User: A tyrosine on a strand of an mRNA interferase from Paenibacillaceae meets both the opening loop and the third helix of a 63-residue minibinder.

The target is MAQIIDWLQTERTIQRGELYLCDLPAERGSVQSKYRPVIILQNNTGNRHSPTTLIAPLTRQNKPLPTHVHLREGIAGLLYDSHVLCEQIRTIDKSCLAKYIGKIDFDTEEFRNIEKSILISLGFK

The starting binder is GDESDAYMEIIKKEVKEIFKEFGKKDPKLEKLLKEFYKNKDKDTKKALKIYRKINKELLKIAE

A model of the two together, with the target as the first chain:
């Protein structure tokens, strides 16, 4: 029963820090959409009341930049070492979220690094 | 890249547990579960759409 409740997360209110497999629109003229992990960045008031949310995608490619945050394989249900592309923050319709993967807790170094990288991406000190 | 195939094995295990726990409790859910099995190895994107419908139906049953 607890595992089924976890699987129902995509049909309940999404929360900041959660990871989802997401049907992202194609980039740079690609013909078809691609499924990629994303992290939910929008505050939870917005997540409760808006049909849209804010995300950053994850990639398996390691390209070292101050705006990329490494998440080890197994963290929050990730199947592979992954990198959050904080400079690629974007709005999506919640209907693009296909599968709950897991959640990164707010009191972790991983989440703090994501917040710092978002600030860097947006030009904050 | 497209990571739908990477997570499909986890989804298949989840759907197997859903079918075991709830498969005969709701005719709509049972139809969706059967449709998922028809597509899970042939069309990952269609299977993911069906998976989302399964989750919506489960939410109604769990209430």
């Amino acid at each position: 029963m607890a595992q089924i409740i976890d699987w129902l997360q995509t049909e309940r209110t999404i929360q900041r820090g959660e990871l989802y497999l997401c049907d992202l629109p194609a980039e740079r003229g690609s013909v078809q959409s691609k499924y990629r992990p994303v992290i939910i960045l929008q505050n939870n008031t917005g997540n409760r009341h808006s049909p849209t949310t804010l995300i950053a995608p994850l990639t398996r490619q390691n390209k070292p930049l101050p705006t990329h945050v490494h998440l080890r394989e197994g963290i929050a249900g990730l199947l592979y070492d992954s990198h959050v592309l904080c400079e690629q923050i974007r709005t999506i319709d919640k209907s693009c979220l296909a599968k709950y993967i897991g959640k990164i807790d707010f009191d972790t170094e991983e989440f703090r690094n994501i917040e710092k990288s978002i600030l860097i991406s947006l030009g904050f000190k | 890249g497209d990571e739908s195939d990477a997570y499909m094995e986890i989804i298949k295990k989840e759907v197997k547990e859903i079918f075991k726990e709830f498969g005969k409790k709701d005719p709509k859910l049972e139809k969706l579960l059967k449709e998922f099995y028809k597509n899970k190895d042939k069309d990952t994107k269609k299977a993911l759409k069906i998976y989302r419908k399964i989750n919506k139906e489960l939410l109604k049953i769990a209430e």

What kind of evidence do we have?

Expert: All structures and binding outcomes here are computed predictions, untested by experiment.

User: The first step changes the binder's third helix, where Leu48 rests on target Tyr35, Asn55 grazes target Trp7, Leu8 and Glu11, and Leu59 meets target Leu8, Glu11 and Arg12. If we make Leu48→Ile + Asn55→Ile + Leu59→Phe, do we lose predicted affinity?

Expert: No, we are predicted to gain it, and this becomes the current lead. Ile48 keeps the tyrosine contact, while Ile55 and Phe59 both pack against target Trp7, which binder Glu14 and Ile18 leave. Binder Glu3 gains a salt bridge to target Arg60. More nonpolar surface around the tryptophan may help, though no single change can take the credit.

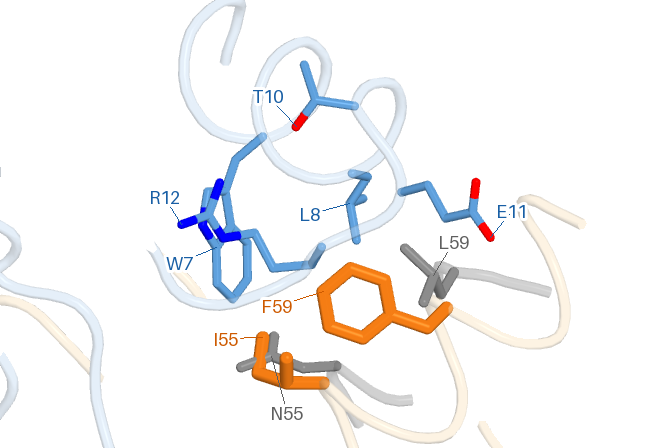
Leu59→Phe and Asn55→Ile, with old side chains gray, new ones orange, and target residues including Trp7, Leu8 and Arg12 blue. Throughout, dashed lines are the polar contacts of just the one model drawn; the text counts only contacts that most of the models share.

User: Binder Ile10, in the first helix, lies against target Leu79. Assess whether Ile10→Glu damages modelled binding.

Expert: It doesn't; predicted binding improves, and the change is kept. Glu10 still touches that leucine, and binder Tyr7 adds contact with target Lys99. An acid may suit the neighbourhood of this lysine, although no salt bridge appears.

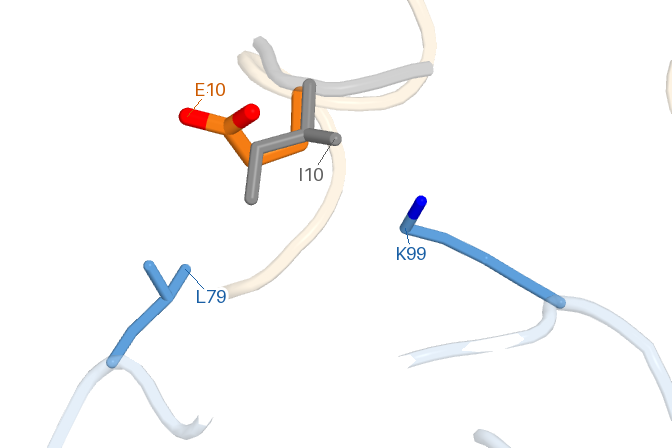
Ile10→Glu beside target Leu79 and Lys99.

User: Binder Glu10, Tyr51 and Ile55 now touch target Leu79, Lys99 and Ile4, respectively. Does Glu10→Asp + Tyr51→Phe + Ile55→Leu loosen the predicted hold?

Expert: Yes, the predicted hold is greatly reduced, so the current lead stays. The variant cannot be placed reliably, leaving no contacts to explain why these conservative changes cost so much.

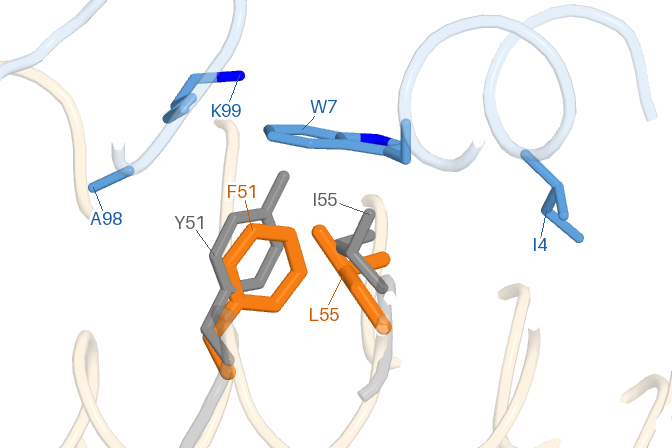
Ile55→Leu and Tyr51→Phe with target Ile4, Trp7, Ala98 and Lys99.

User: Gly1, in the binder's opening loop, only brushes target Tyr35 and Arg36. Would Gly1→Glu be expected to raise or lower binding relative to the current lead?

Expert: Neither; predicted binding is about the same, and the change is not adopted. The glutamate merely skims target Lys34, Tyr35 and Arg36, apparently finding no firm partner.

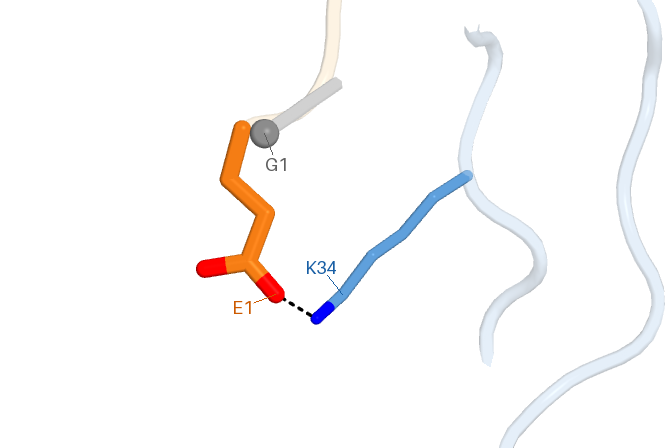
Gly1→Glu near target Lys34.

User: Binder Asp2 lightly touches target Ser33, Lys34 and Tyr35. Would swapping the current lead for the Asp2→Arg variant improve our hit?

Expert: No, it is a large predicted setback and is dropped. Arg2 hovers near target Arg60 and Tyr80, and binder Glu3 loses its backbone hydrogen bond to target Tyr35. A positive charge may push the loop out of place on this basic patch.

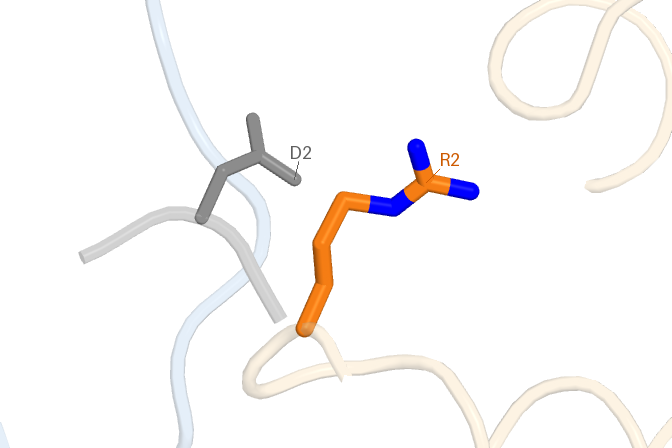
Asp2→Arg, with the old binder laid onto the new pose and no target residue close enough to draw.

User: In the binder's first helix, Ile11 contacts target Lys99, Glu14 salt-bridges that lysine and touches target Ile4, and Glu17 meets target Met1. Should Ile11→Lys + Glu14→Met + Glu17→Asn go into affinity maturation?

Expert: No; it is predicted to undermine binding severely. No dependable pose emerges. Adding a lysine and removing an acid beside target Lys99 could cause repulsion, but the effects cannot be separated.

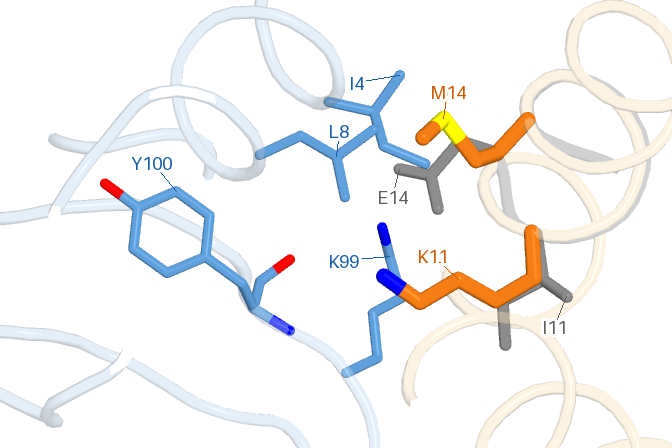
Glu14→Met and Ile11→Lys laid onto the earlier design's pose, near target Ile4, Leu8 and Lys99.

User: Binder Glu3 bonds backbone to backbone with target Tyr35, rests on target Pro37 and salt-bridges target Arg60. If we make Glu3→Asp, do we lose predicted affinity?

Expert: No, computed affinity is roughly kept, and the current lead stands. Asp3 preserves all three interactions, suggesting that the shorter acid reaches far enough.

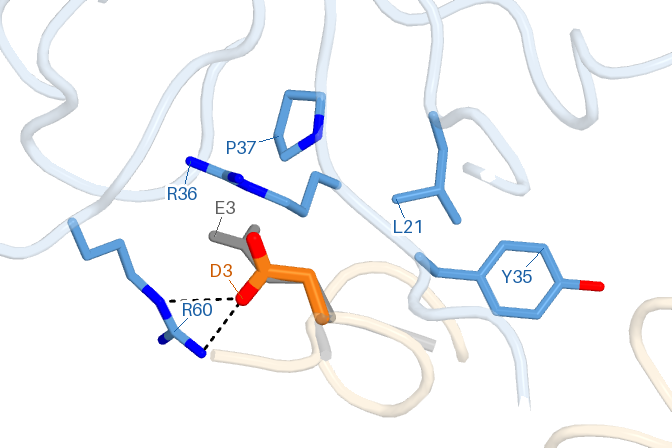
Glu3→Asp with target Tyr35, Pro37 and Arg60.

User: Binder Glu17 touches target Met1, Arg52 bonds to target Ser95's backbone and contacts target Ala98, and Phe59 covers target Trp7, Leu8 and Arg12. Assess whether Glu17→Ile + Arg52→Lys + Phe59→Tyr damages modelled binding.

Expert: It does; predicted binding suffers badly, and the set is discarded. Ile17 has no lasting contact, Lys52 keeps the arginine's partners, and Tyr59 leaves target Trp7 while bonding to target Leu8's backbone. The binder shifts and its Glu3 loses all three interactions, a plausible cause that cannot be pinned on one change.

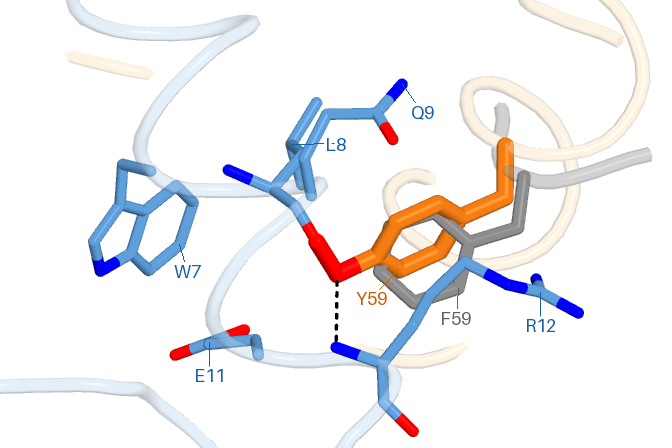
Phe59→Tyr beside target Trp7, Leu8 and Arg12.

User: In the current lead, Glu3 engages target Tyr35, Pro37 and Arg60. Does Glu3→Phe weaken the predicted hold?

Expert: Yes, the modelled hold is reduced, so glutamate stays. Phe3 spreads over target Arg36, Pro37, Leu58, Thr59, Arg60 and Tyr80, but the backbone bond and salt bridge vanish. Broader packing apparently cannot replace them.

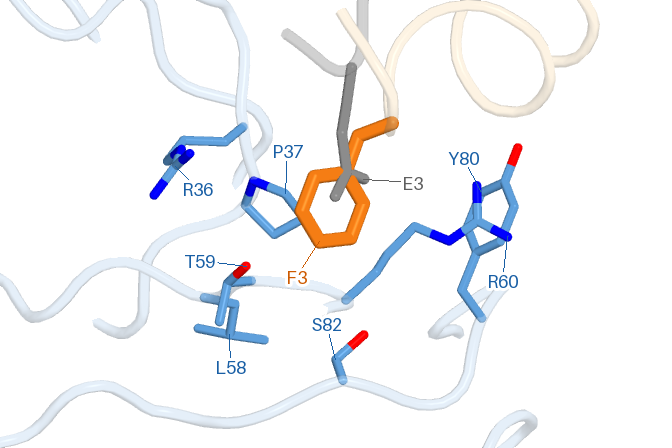
Glu3→Phe among target Arg36, Pro37, Arg60 and Tyr80.

User: Binder Ile48 sits on target Tyr35, which binder Lys49 only grazes, and binder Tyr51 leans on target Lys99. Would Ile48→Tyr + Lys49→Ile + Tyr51→Trp be expected to raise or lower binding?

Expert: Lower it sharply, by prediction, so none is kept. Tyr48 also reaches target Leu21 and Ala98, Trp51 bonds to that alanine's backbone, and Ile49 finds no steady partner. Binder Glu3 loses its backbone bond and salt bridge, and binder Lys45 its bond to target Ser33. The added bulk may disturb how the binder sits.

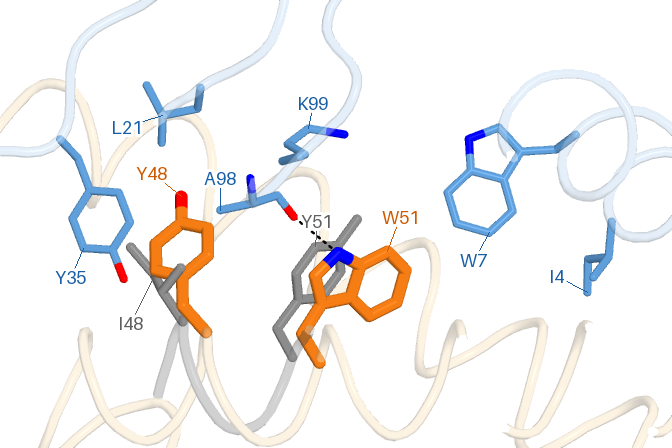
Ile48→Tyr and Tyr51→Trp with target Leu21, Tyr35, Ala98 and Lys99.

User: Returning to binder Glu3 and its target partners Tyr35, Pro37 and Arg60, would the Glu3→Ile variant improve our hit?

Expert: No, it is a major predicted setback, and the current lead remains. Ile3 touches target Leu21 and Tyr35 without the backbone bond or salt bridge. As with phenylalanine, a nonpolar side chain seems unable to keep the loop aligned.

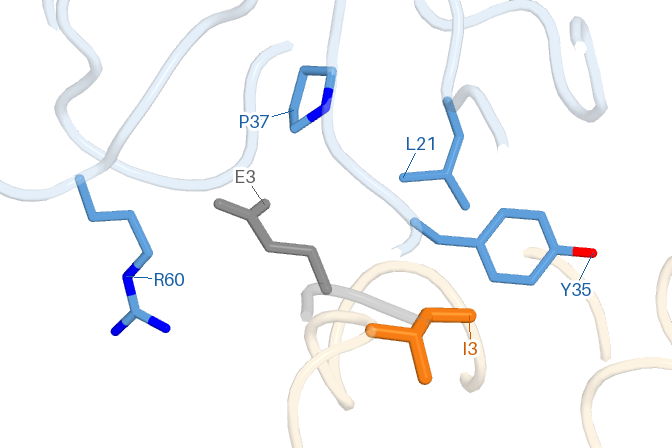
Glu3→Ile with target Leu21, Tyr35, Pro37 and Arg60.

User: Binder Gly1 skims target Tyr35 and Arg36, Glu3 has those same three partners, and Arg52 meets target Ser95 and Ala98. Should Gly1→Glu + Glu3→Asp + Arg52→Lys go into affinity maturation?

Expert: Yes; it is predicted to boost binding and becomes the current lead. Glu1 now packs against target Thr59, hydrogen-bonds to it and to target Arg60's backbone, and salt-bridges that arginine. Asp3 and Lys52 retain their predecessors' contacts. The extra anchoring may explain the gain, but neither loop change helps alone, and Lys52 is never tested separately.

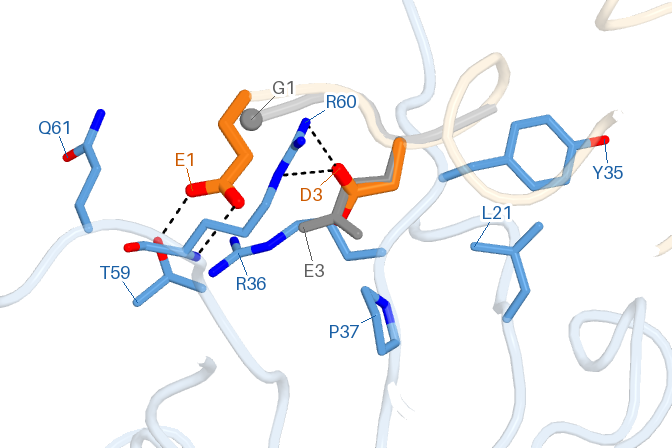
Glu3→Asp and Gly1→Glu beside target Tyr35, Pro37, Thr59 and Arg60.

User: Binder Glu1 engages target Thr59 and Arg60, Ile11 touches target Lys99, and Glu21 touches target Met1. If we make Glu1→Met + Ile11→Asp + Glu21→Trp, do we lose predicted affinity?

Expert: Yes, computed affinity falls steeply, and the set is rejected. Without a trustworthy pose, lost polar bonds at binder position 1 and lost nonpolar packing at 11 are only possible explanations.

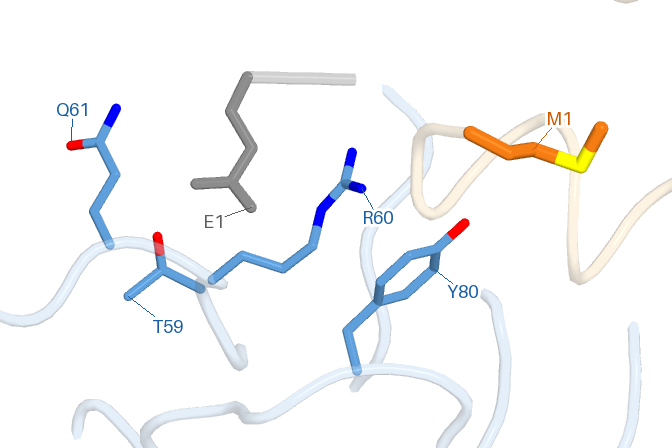
Glu1→Met laid onto the earlier design's pose, near target Thr59, Arg60 and Tyr80.

User: Binder Asp3 contacts target Tyr35, Pro37 and Arg60. Assess whether the reversal Asp3→Glu damages modelled binding.

Expert: It doesn't; predicted binding is essentially stable, and the current lead keeps Asp3. Glu3 makes the same contacts, while binder Glu1 loses its salt bridge to target Arg60. Either acid seems to serve, and that second bridge looks dispensable.

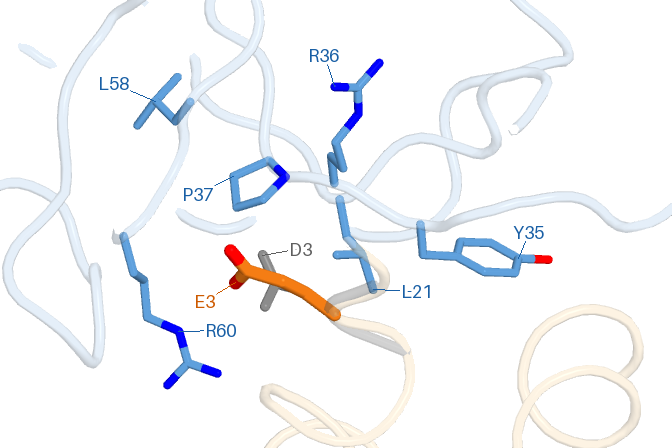
Asp3→Glu with target Tyr35, Pro37 and Arg60.

User: Binder Ile48 rests against target Tyr35. Does Ile48→Phe reduce the predicted hold?

Expert: Yes, the modelled hold is much weaker, so isoleucine stays. Phe48 keeps the tyrosine and adds target Leu21, Ala98 and Lys99, so the contacts alone don't explain the loss. Crowding is possible, and would fit the earlier variant containing Tyr48.

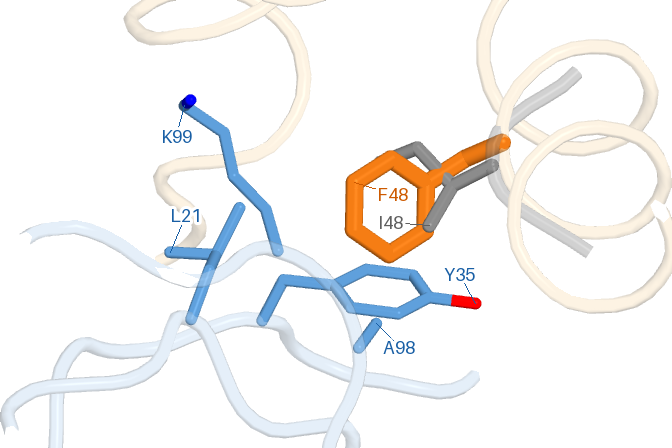
Ile48→Phe among target Leu21, Tyr35, Ala98 and Lys99.

User: Binder Tyr7 nestles among target Leu21, Leu79, Lys99 and Ile101, bonding to Leu79's backbone. Binder Glu1 engages target Thr59 and Arg60, and Phe59 covers target Trp7, Leu8 and Arg12. Would Glu1→Gln + Tyr7→Phe + Phe59→Met be expected to raise or lower binding?

Expert: A large drop is expected, and the current lead stays. No convincing placement emerges. A charge, a hydroxyl and an aromatic ring disappear together, and any of them might matter.

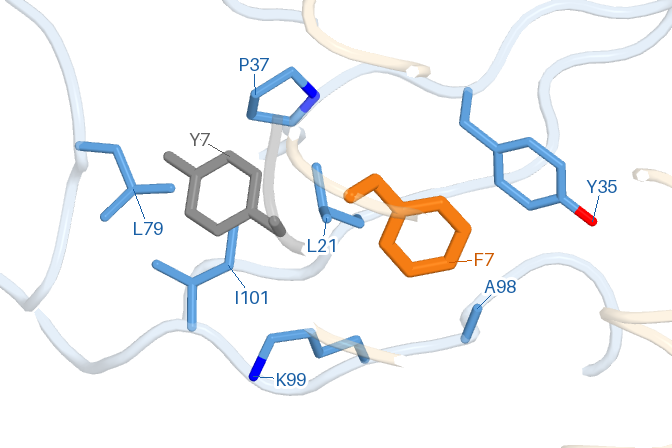
Tyr7→Phe with target Leu21, Leu79, Lys99 and Ile101.

User: Binder Glu14 touches target Ile4 and salt-bridges target Lys99. Would swapping to the Glu14→Gln variant improve our hit?

Expert: Yes, it is a predicted improvement and becomes the current lead. Binder Gln14 and Glu17 settle against target Trp7, while binder Glu10 leaves target Leu79 and takes over the bridge to Lys99. One acid may be enough for that lysine, with a neutral amide better suited to the tryptophan.

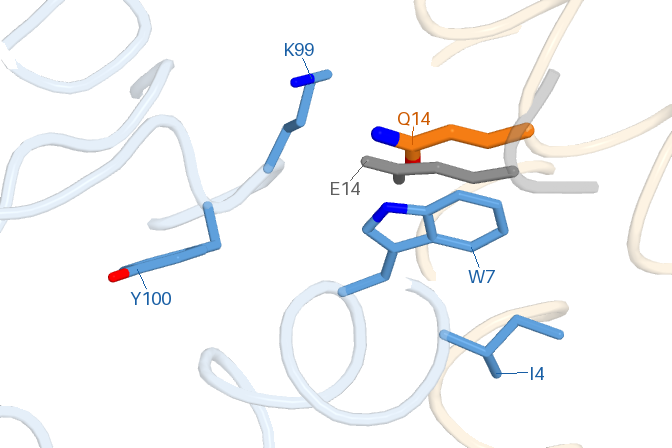
Glu14→Gln beside target Ile4, Trp7 and Lys99.

User: Binder Glu1 hydrogen-bonds to target Thr59 and Arg60, Glu10 pairs with target Lys99, and Ile48 touches target Tyr35. Should Glu1→Lys + Glu10→Phe + Ile48→Leu go into affinity maturation?

Expert: No; it is predicted to undermine binding heavily. The pose is too uncertain to read, though removing two acids that face basic target residues is a plausible cause.

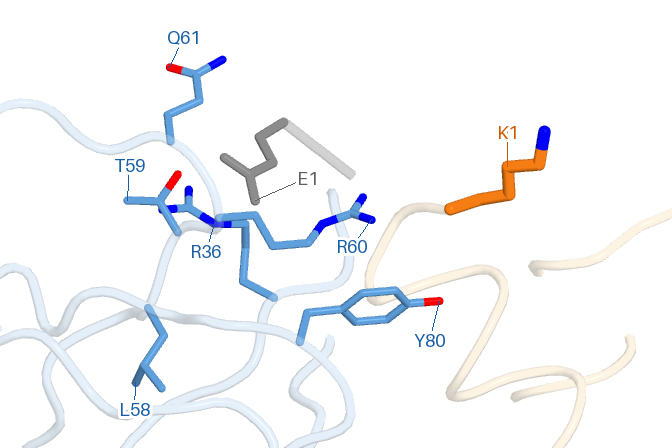
Glu1→Lys laid onto the earlier design's pose, near target Arg36, Thr59 and Arg60.

User: Which design comes out best overall?

Expert: The lead from the Glu14→Gln step, whose interface is confidently modelled and whose predicted binding is far better than the starting binder's. It carries Gly1→Glu + Glu3→Asp + Ile10→Glu + Glu14→Gln + Leu48→Ile + Arg52→Lys + Asn55→Ile + Leu59→Phe.

Its sequence is EDDSDAYMEEIKKQVKEIFKEFGKKDPKLEKLLKEFYKNKDKDTKKAIKIYKKIIKELFKIAE

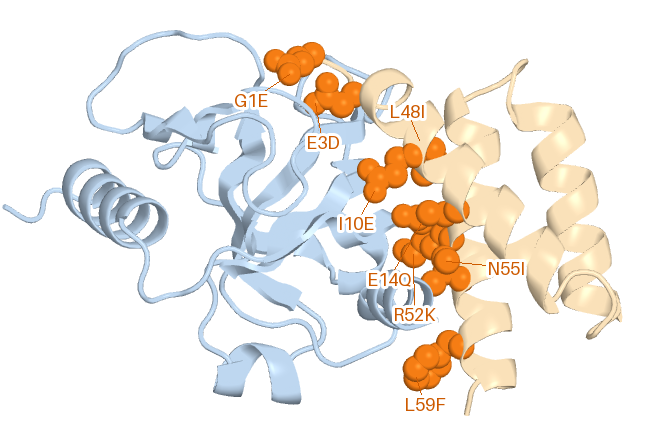
The whole final complex, with the target pale blue, the binder pale orange and side chains that differ from the start as orange spheres.

User: What does this target want from a binder?

Expert: The predictions favor an acidic opening loop. Binder position 3 takes Asp or Glu, pairing its backbone with target Tyr35 and its charge with target Arg60, while binder Glu1 can add bonds to target Thr59 and Arg60.

In the first helix, they favor Glu10 facing target Lys99 and neutral Gln14 against target Trp7. In the third, they favor Ile48 on target Tyr35 and nonpolar Ile55 and Phe59 on the target helix bearing Trp7 and Leu8, although those three arrive as a group. Binder Tyr7 sits among target Leu21, Leu79 and Ile101, and Lys52 bonds to target Ser95, but neither contribution is isolated.

The predictions argue against arginine at binder position 2, nonpolar residues at 3 and aromatic rings at 48. Sets that put a charge at 11 also fare poorly. Extra packing is no guarantee of a gain, and every variant seen to lose the backbone bond to target Tyr35 is predicted to bind worse.